# Minibinder designs against a DUF1320 domain protein

The target is a DUF1320 domain-containing protein from Granulicella.

Target sequence: MAYAAQSDLVPGRIQSLTLAQLTGDGRPPEIDPGVVSEKLDEASGQVELYCRLRYKLPLQPTNELVGLTCTIAIYLLYSRRTGPIPEAVTNNYQDAMKMLRDISAGKASLDQPIGTIDQASSGPVVRSTRPNKFSDRNLRGFE

Starting binder: SEEDLEELMARMLERFDEEIERPLAVQRRLARNAYGDGYERRREIEEIRRLQRQIDRMYREIRRLLRRLEEMRQ

Co-folded model of the target and the binder:
């Protein structure tokens, strides 16, 4: 399943004619819903790959998650064709992937209900951190 | 083991994350040289496609590994 649908792409994020050109092979091209769904699934999978260390899957839907998924999917759709990808599409994809890297590293958070945050995954990313937390005071010199 | 698969997943994600930057760099060059030599543009387009296919293969392998990990947890 995907965290976004075709209705999240058109018309608000990409023009219907453009989506038809990126997915359809006929003349005139028409939107191929199968191709759109495939790329939305792939984009959703990339989001999950980076979030799985910090969040339980599947993620809960939010506007932020829809936006990330659509941004990645649009890049993937353009990648189906020969020719340069518009710089805005490439820049948006790079920004989305940087955010996902930051989420995976714990430097940013995804807007998710508190019950979906995976505490065990947080542990591994604190790699050299001892689990003795609240004697947090030991950070301050109570030792 | 599950721990072995998690470690492999981490390594493959790091490599995937590095590899996705390569076609982006070429795309930026191509965009800046939109009116450049057509022969050079075609070569860069082919390089982008090659890199994207490589990334697509890496992604499929990572997804396969993730499915195995999920199966072990059931």
């Amino acid at each position: 399943m995907a965290y976004a649908a075709q209705s999240d792409l058109v018309p608000g994020r990409i023009q219907s004619l453009t989506l038809a050109q990126l997915t359809g092979d006929g003349r005139p091209p028409e939107i191929d819903p199968g191709v759109v769904s495939e790329k939305l699934d792939e984009a959703s999978g990339q989001v999950e790959l980076y979030c799985r260390l910090r969040y339980k899957l599947p993620l809960q839907p939010t506007n932020e998650l829809v936006g990330l998924t659509c941004t990645i999917a649009i890049y993937l759709l353009y990648s189906r064709r020969t020719g340069p990808i518009p710089e805005a599409v490439t820049n948006n994809y790079q920004d989305a992937m940087k955010m996902l890297r930051d989420i995976s590293a714990g430097k940013a958070s995804l807007d998710q209900p508190i019950g979906t945050i995976d505490q065990a995954s947080s542990g591994p990313v604190v790699r050299s951190t001892r689990p003795n937390k609240f004697s947090d005071r030991n950070l301050r010199g109570f030792e | 083991s599950e721990e072995d698969l998690e470690e492999l997943m981490a390594r493959m994600l790091e490599r995937f994350d590095e590899e996705i930057e390569r076609p982006l760099a070429v795309q930026r060059r191509l965009a800046r040289n939109a009116y450049g030599d057509g022969y050079e543009r075609r070569r860069e387009i082919e390089e982008i496609r090659r890199l994207q296919r490589q990334i697509d293969r890496m992604y499929r392998e990572i997804r396969r590994l993730l499915r195995r990990l999920e199966e072990m947890r059931q």

All structures and binding outcomes here were predicted by computation, and none was measured.

## 1. Position 49

Think of R to L at position 49, in binder helix 2, as a large downgrade to predicted binding. Both side chains rested against target loop residue T82, while binder Q52 lost its hydrogen bond to target S79. The contacts explained little, though this spot may prefer a polar side chain. The starting binder remained the working design.

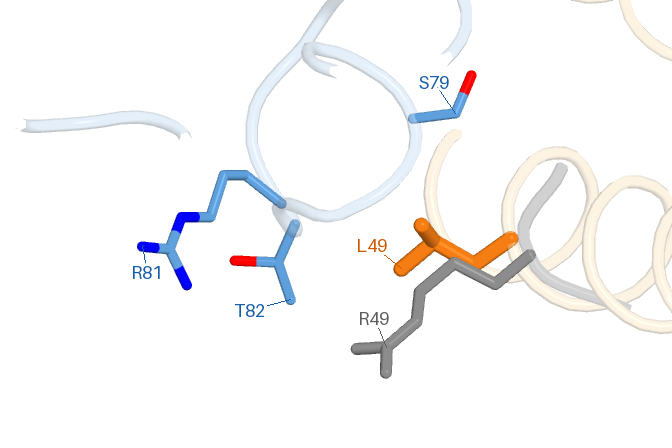
R to L at binder position 49 near target S79, R81 and T82, with the old side chain gray, the new one orange and target residues blue, as in all close-ups. These views use one predicted model apiece and draw its polar contacts as dashes; only those that persist from model to model count as bonds in the text.

## 2. Positions 23, 27 and 49

This mutant combined P to Q at position 23, Q to H at position 27 and R to Q at position 49. The predicted verdict was an improved binder. In helix 1, Q23 and H27 each hydrogen-bonded to target Y75, which proline had only grazed. H27 gave up glutamine's bond to the target I85 backbone but lay against that residue, while Q49 hardly reached target T82. Removing a helical proline may also have helped, but no swap was isolated. All three entered the working design.

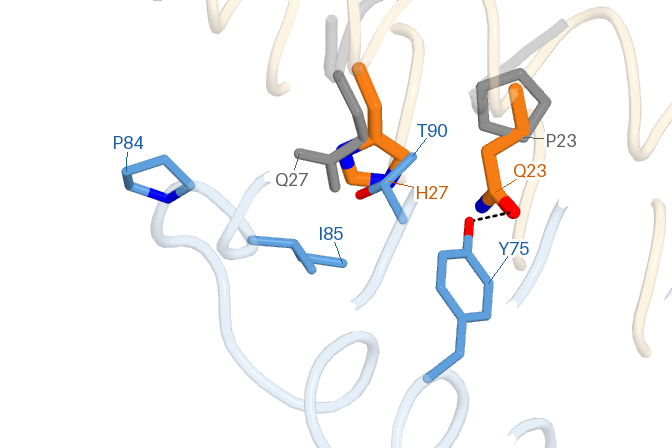
Q to H at position 27 and P to Q at position 23, with target Y75, P84, I85 and T90.

## 3. Positions 17, 27 and 45

With D to L at position 17, H to Q at position 27 and I to H at position 45, predicted binding was reduced. The binder took a different pose. L17 leaned on target L49 and Y50, without aspartate's hydrogen bond to Y50 or salt bridge to R101. Q27 bonded to the target S79 backbone instead of Y75, and position 45 still only brushed target T82. The lost polar anchors probably mattered, and the swaps were dropped.

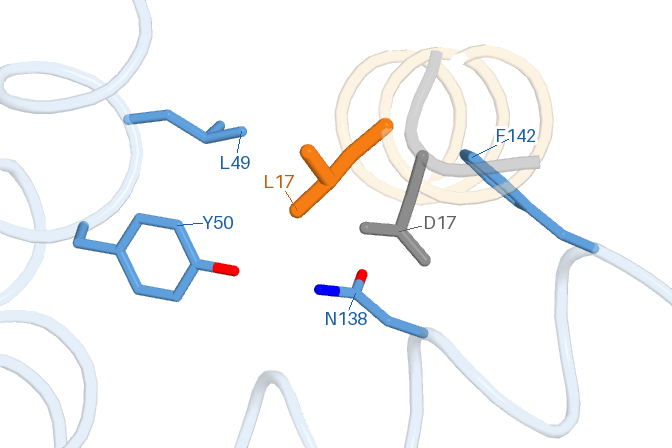
D to L at position 17 with target L49, Y50, N138 and F142, the old binder overlaid on the new pose.

## 4. Positions 6, 13 and 52

For E to Q at position 6, L to D at position 13 and Q to P at position 52, the model expected binding to fall sharply. It could not place the binder reliably. Binder E6 had paired with target R52, and binder L13 had nestled against target L49 and Y50. Removing that pairing, burying a charge or putting proline in helix 2 could each have been responsible. None was kept.

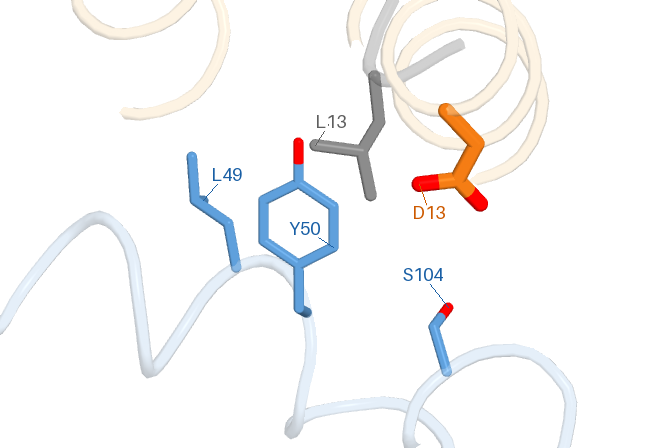
L to D at position 13 with target L49, Y50 and S104, the mutant overlaid on the earlier pose.

## 5. Position 63

R to V at position 63 came out as a downgrade to predicted binding. The helix 2 arginine had formed a salt bridge with target E48, bonded to the G45 backbone and lain along L49. Valine only skimmed target L49, and binder E6 lost its salt bridge to target R52. A short, uncharged side chain apparently lacked the reach and chemistry needed here, so R63 stayed.

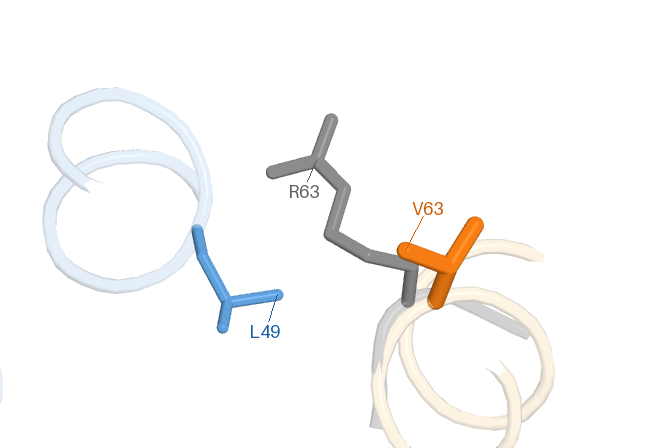
R to V at position 63 with target L49, the old binder overlaid on the new pose.

## 6. Position 66

For L to A at position 66, the computed verdict was an improved binder. The helix 2 leucine had pressed against target R52, whereas alanine only brushed R52 and L49. Binder Q23 settled against target Y75 and binder D17 against Y50, although H27 lost its hydrogen bond to Y75. Less bulk may have let the helices seat better. A66 joined the working design.

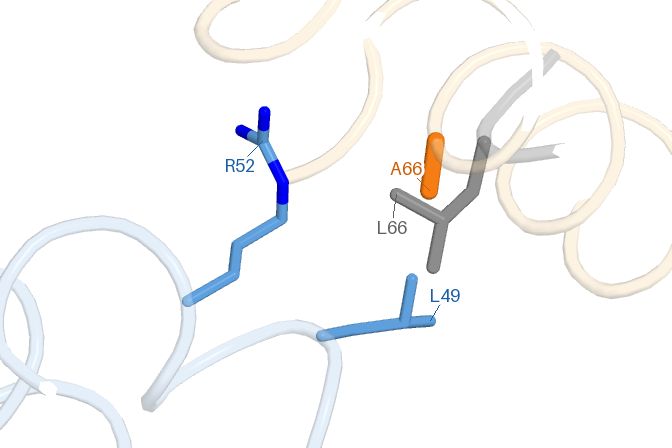
L to A at position 66 with target L49 and R52.

## 7. Positions 6 and 28

With E to L at position 6 and R to P at position 28, modelled binding was greatly reduced. L6 grazed target L53 in place of the salt bridge to R52. P28 had no lasting contact, where arginine had hydrogen-bonded to target N91 and Q94. Helix 1 thus lost polar links at both ends of its binding face, and proline may have distorted it. Neither swap was retained.

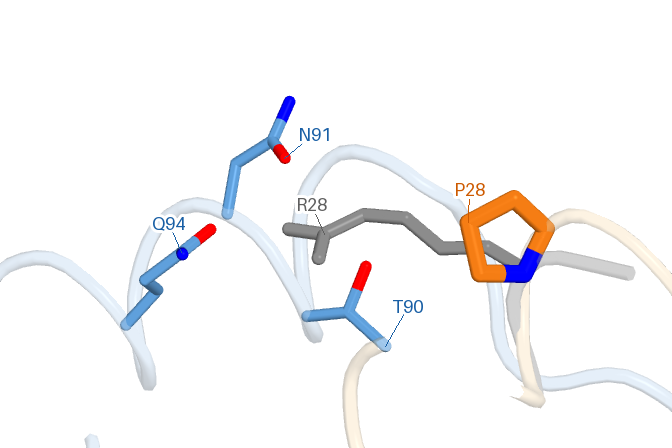
R to P at position 28 with target T90, N91 and Q94.

## 8. Positions 16 and 59

For F to Q at position 16 and Y to F at position 59, the model expected binding to rise. Binder F16 had simply rested on target Q46, whereas Q16 hydrogen-bonded to Q46 and Y50. F59 shed tyrosine's bonds to the target backbone but still covered E42, G45, Q46 and L49, in a shifted pose. This suggested that the ring mattered more than its hydroxyl, though the two swaps were not separated. Both were carried forward.

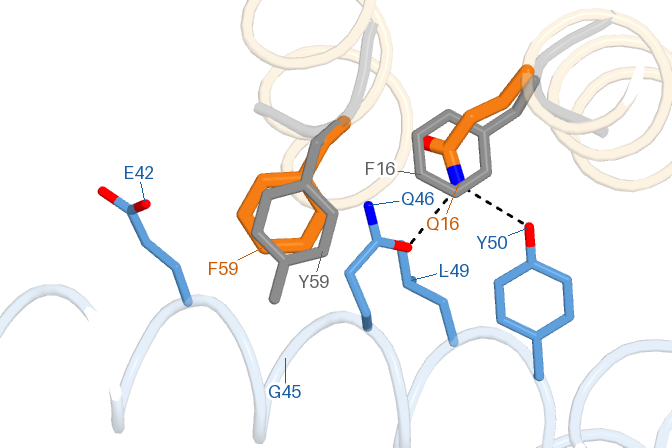
Y to F at position 59 and F to Q at position 16 with target E42, G45, Q46, L49 and Y50, the old binder overlaid on the new pose.

## 9. Positions 3, 31 and 63

Together, E to A at position 3, A to Y at position 31 and R to Q at position 63 were a predicted downgrade. Position 3 stayed clear of the target. Y31, in helix 1, spread over target P84 through E87, where alanine had just reached E87. Q63 gave up arginine's salt bridge, by then with target D41. The pose shifted and binder E6 parted from target R52, so lost charge pairs may have outweighed the added contact. The working design stood.

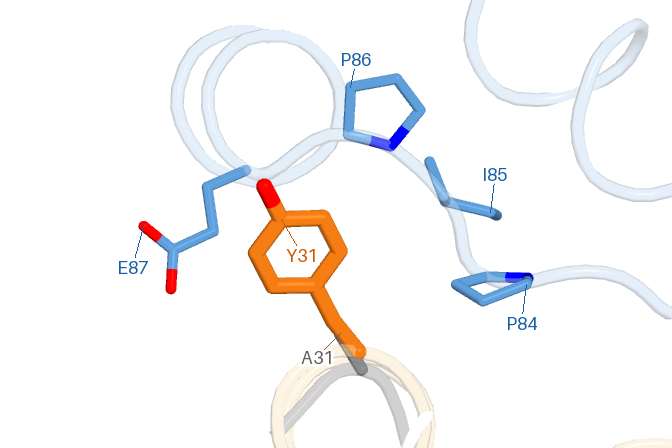
A to Y at position 31 with target P84, I85, P86 and E87, the old binder overlaid on the new pose.

## 10. Position 52

Q to F at position 52 drew a predicted verdict of a severely impaired binder. The helix 2 glutamine had lightly touched target Y75, L76 and S79, while phenylalanine sat firmly against Y75 and S79. The contacts alone did not explain the decline, although a rigid ring may have crowded this spot. Q52 stayed.

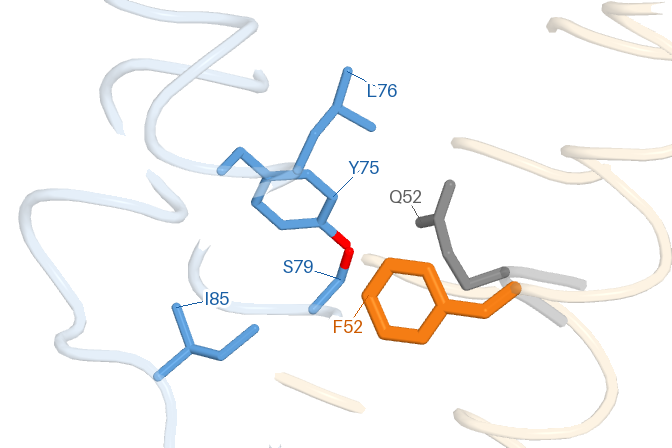
Q to F at position 52 with target Y75, L76, S79 and I85.

## 11. Position 31

With A to Y at position 31 alone, predicted binding was strongly reduced. Tyrosine again covered target P84 through E87, and the pose shifted. Binder E6 lost target R52, Q16 lost its bond to Q46, and F59 left E42. Bulk at this end of helix 1 seemed to unsettle contacts farther along the interface. Alanine was kept.

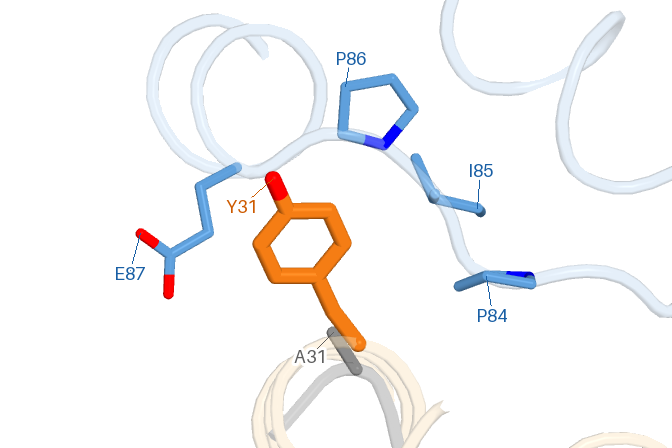
The lone A to Y swap at position 31 with target P84, I85, P86 and E87, the old binder overlaid on the new pose.

## 12. Positions 6, 17 and 24

For E to D at position 6, D to T at position 17 and L to F at position 24, the model expected binding to drop steeply. The binder adopted another pose, in which the shorter D6 no longer reached target R52. T17 touched target Y50 without a hydrogen bond and lost R101. F24 lay against target Y75, L76 and Y93, where leucine had met Y93 and Q94. Any of these helix 1 swaps could have contributed, and all were discarded.

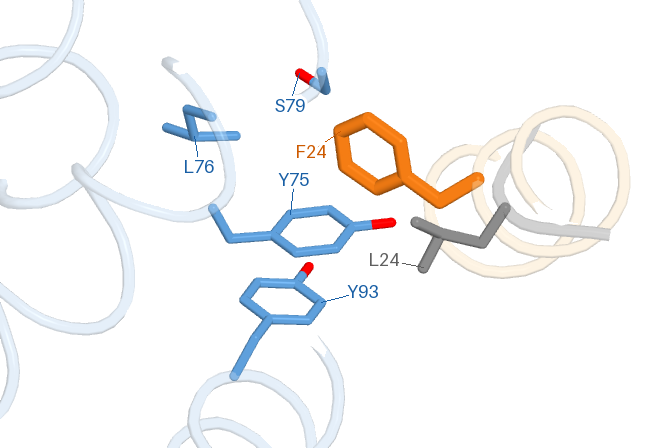
L to F at position 24 with target Y75, L76, S79 and Y93, the old binder overlaid on the new pose.

## 13. Positions 59 and 69

F to L at position 59 with L to F at position 69 amounted to a downgrade in modelled binding. L59 only skimmed target L49, abandoning the E42, G45 and Q46 surface that the ring had covered. Position 69 stayed marginal to target R52. The pose shifted, and binder E6 switched from target R52 to R54. Losing the flat ring was the likelier cause, and neither swap was kept.

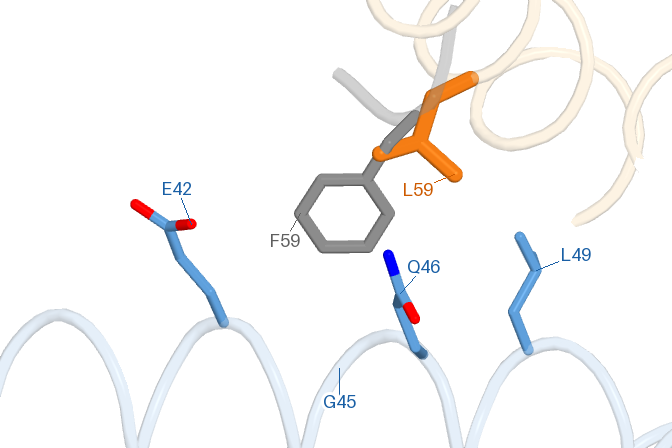
F to L at position 59 with target E42, G45, Q46 and L49.

## 14. Position 14

For E to R at position 14, the predicted verdict was a roughly equivalent binder. Neither side chain held a lasting contact with the target, which probably explains why this helix 1 position tolerated a charge reversal. Binder R28 lost its bond to target Q94 at little apparent cost. The working design kept E14.

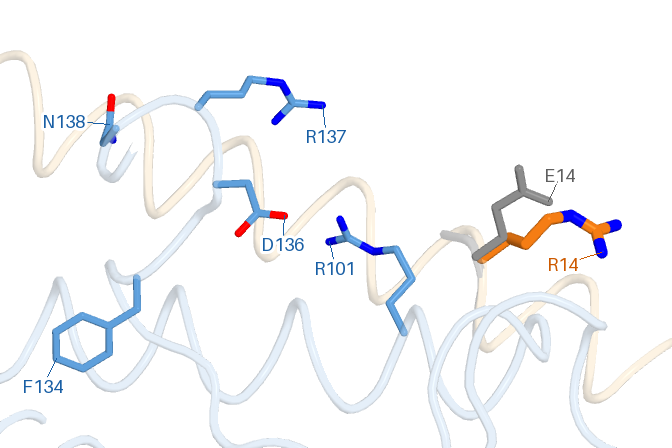
E to R at position 14 with target R101, F134, D136, R137 and N138.

## 15. Positions 31 and 45

With A to Y at position 31 and I to Q at position 45, computed binding was much reduced. Q45, in helix 2, hydrogen-bonded to the backbone of target T82, a residue isoleucine had hardly reached. Y31 again covered target P84 through E87, the pose shifted, and binder E6 lost target R52. The new bond did not offset what was probably tyrosine's penalty, and both swaps were dropped.

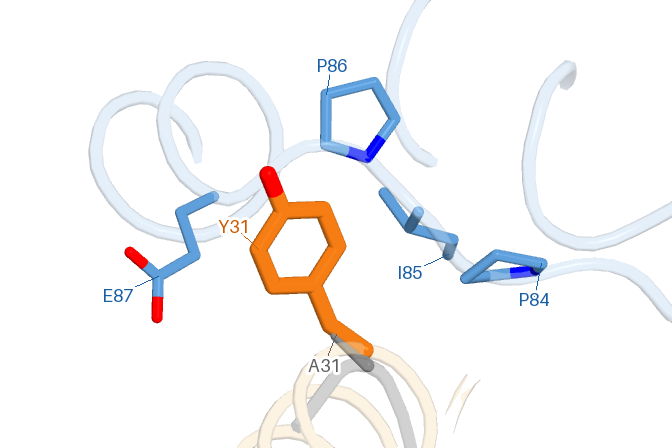
A to Y at position 31 in this double mutant, with target P84, I85, P86 and E87 and the old binder overlaid on the new pose.

## 16. Positions 31 and 52

For A to Y at position 31 plus Q to F at position 52, the model expected binding to fall far. Y31 met target P86 and E87, and F52 met target S79. The salt bridges from binder E6 to target R52 and from binder R63 to target D41 both disappeared. Each ring had been unfavorable alone, and pairing them rescued neither. The working design was unchanged.

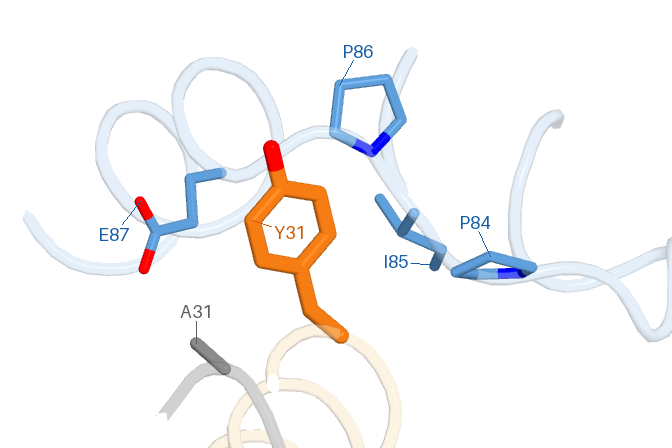
A to Y at position 31 with target P84, I85, P86 and E87.

## 17. Positions 13, 49 and 59

L to E at position 13, Q to I at position 49 and F to K at position 59 made a major downgrade to predicted binding. No dependable binding arrangement emerged. Binder L13 and F59 had both covered target L49, so charging them plausibly disrupted the hydrophobic core. Isoleucine also replaced a polar residue beside target T82, with an effect that could not be separated. None was adopted.

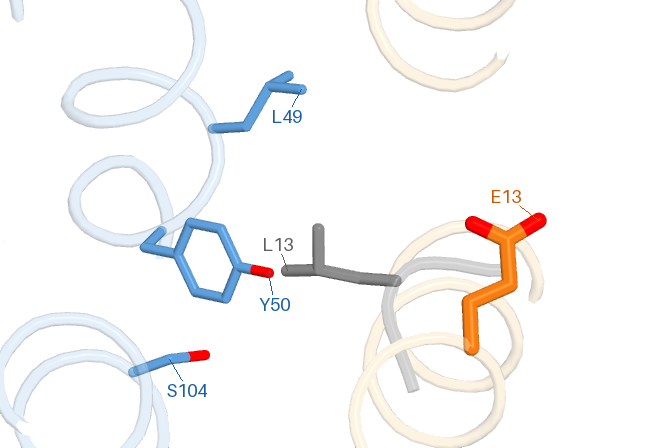
L to E at position 13 with target L49, Y50 and S104, the mutant overlaid on the earlier pose.

## The resulting design

The best design was mutant 8, carrying Q16, Q23, H27, Q49, F59 and A66. Its predicted binding was far better than the starting binder's, and its interface was modelled with confidence.

Final binder: SEEDLEELMARMLERQDEEIERQLAVHRRLARNAYGDGYERRREIEEIQRLQRQIDRMFREIRRLARRLEEMRQ

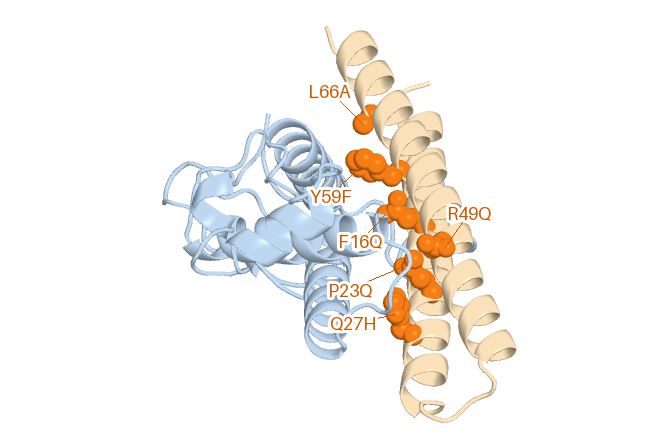
The final complex, with the target pale blue, the binder pale orange and side chains that differ from the start as orange spheres.

## What this target wants

The predictions favored a hydrophobic core around target L49 and Y50, supplied by binder L13, I62 and an aromatic ring at position 59. Binder I20 and L24 extended the nonpolar contact to target Y93. Around these, the predictions favored hydrogen-bonding side chains: binder Q16 and D17 toward target Q46 and Y50, Q23 and H27 toward Y75, and R28 toward Q94. They also favored long charged residues, with binder E6 reaching target R52 and binder R63 reaching D41 or E48. Many of these preferences came from combined swaps, so individual contributions remained uncertain.

Alanine was preferred at binder positions 31 and 66, and a polar residue at 49. The predictions argued against aromatic bulk at 31 or 52, shortening R63 and, less directly, charges at 13 or 59 and prolines within the helices. Extra local contact was often a poor trade when the salt bridges elsewhere gave way.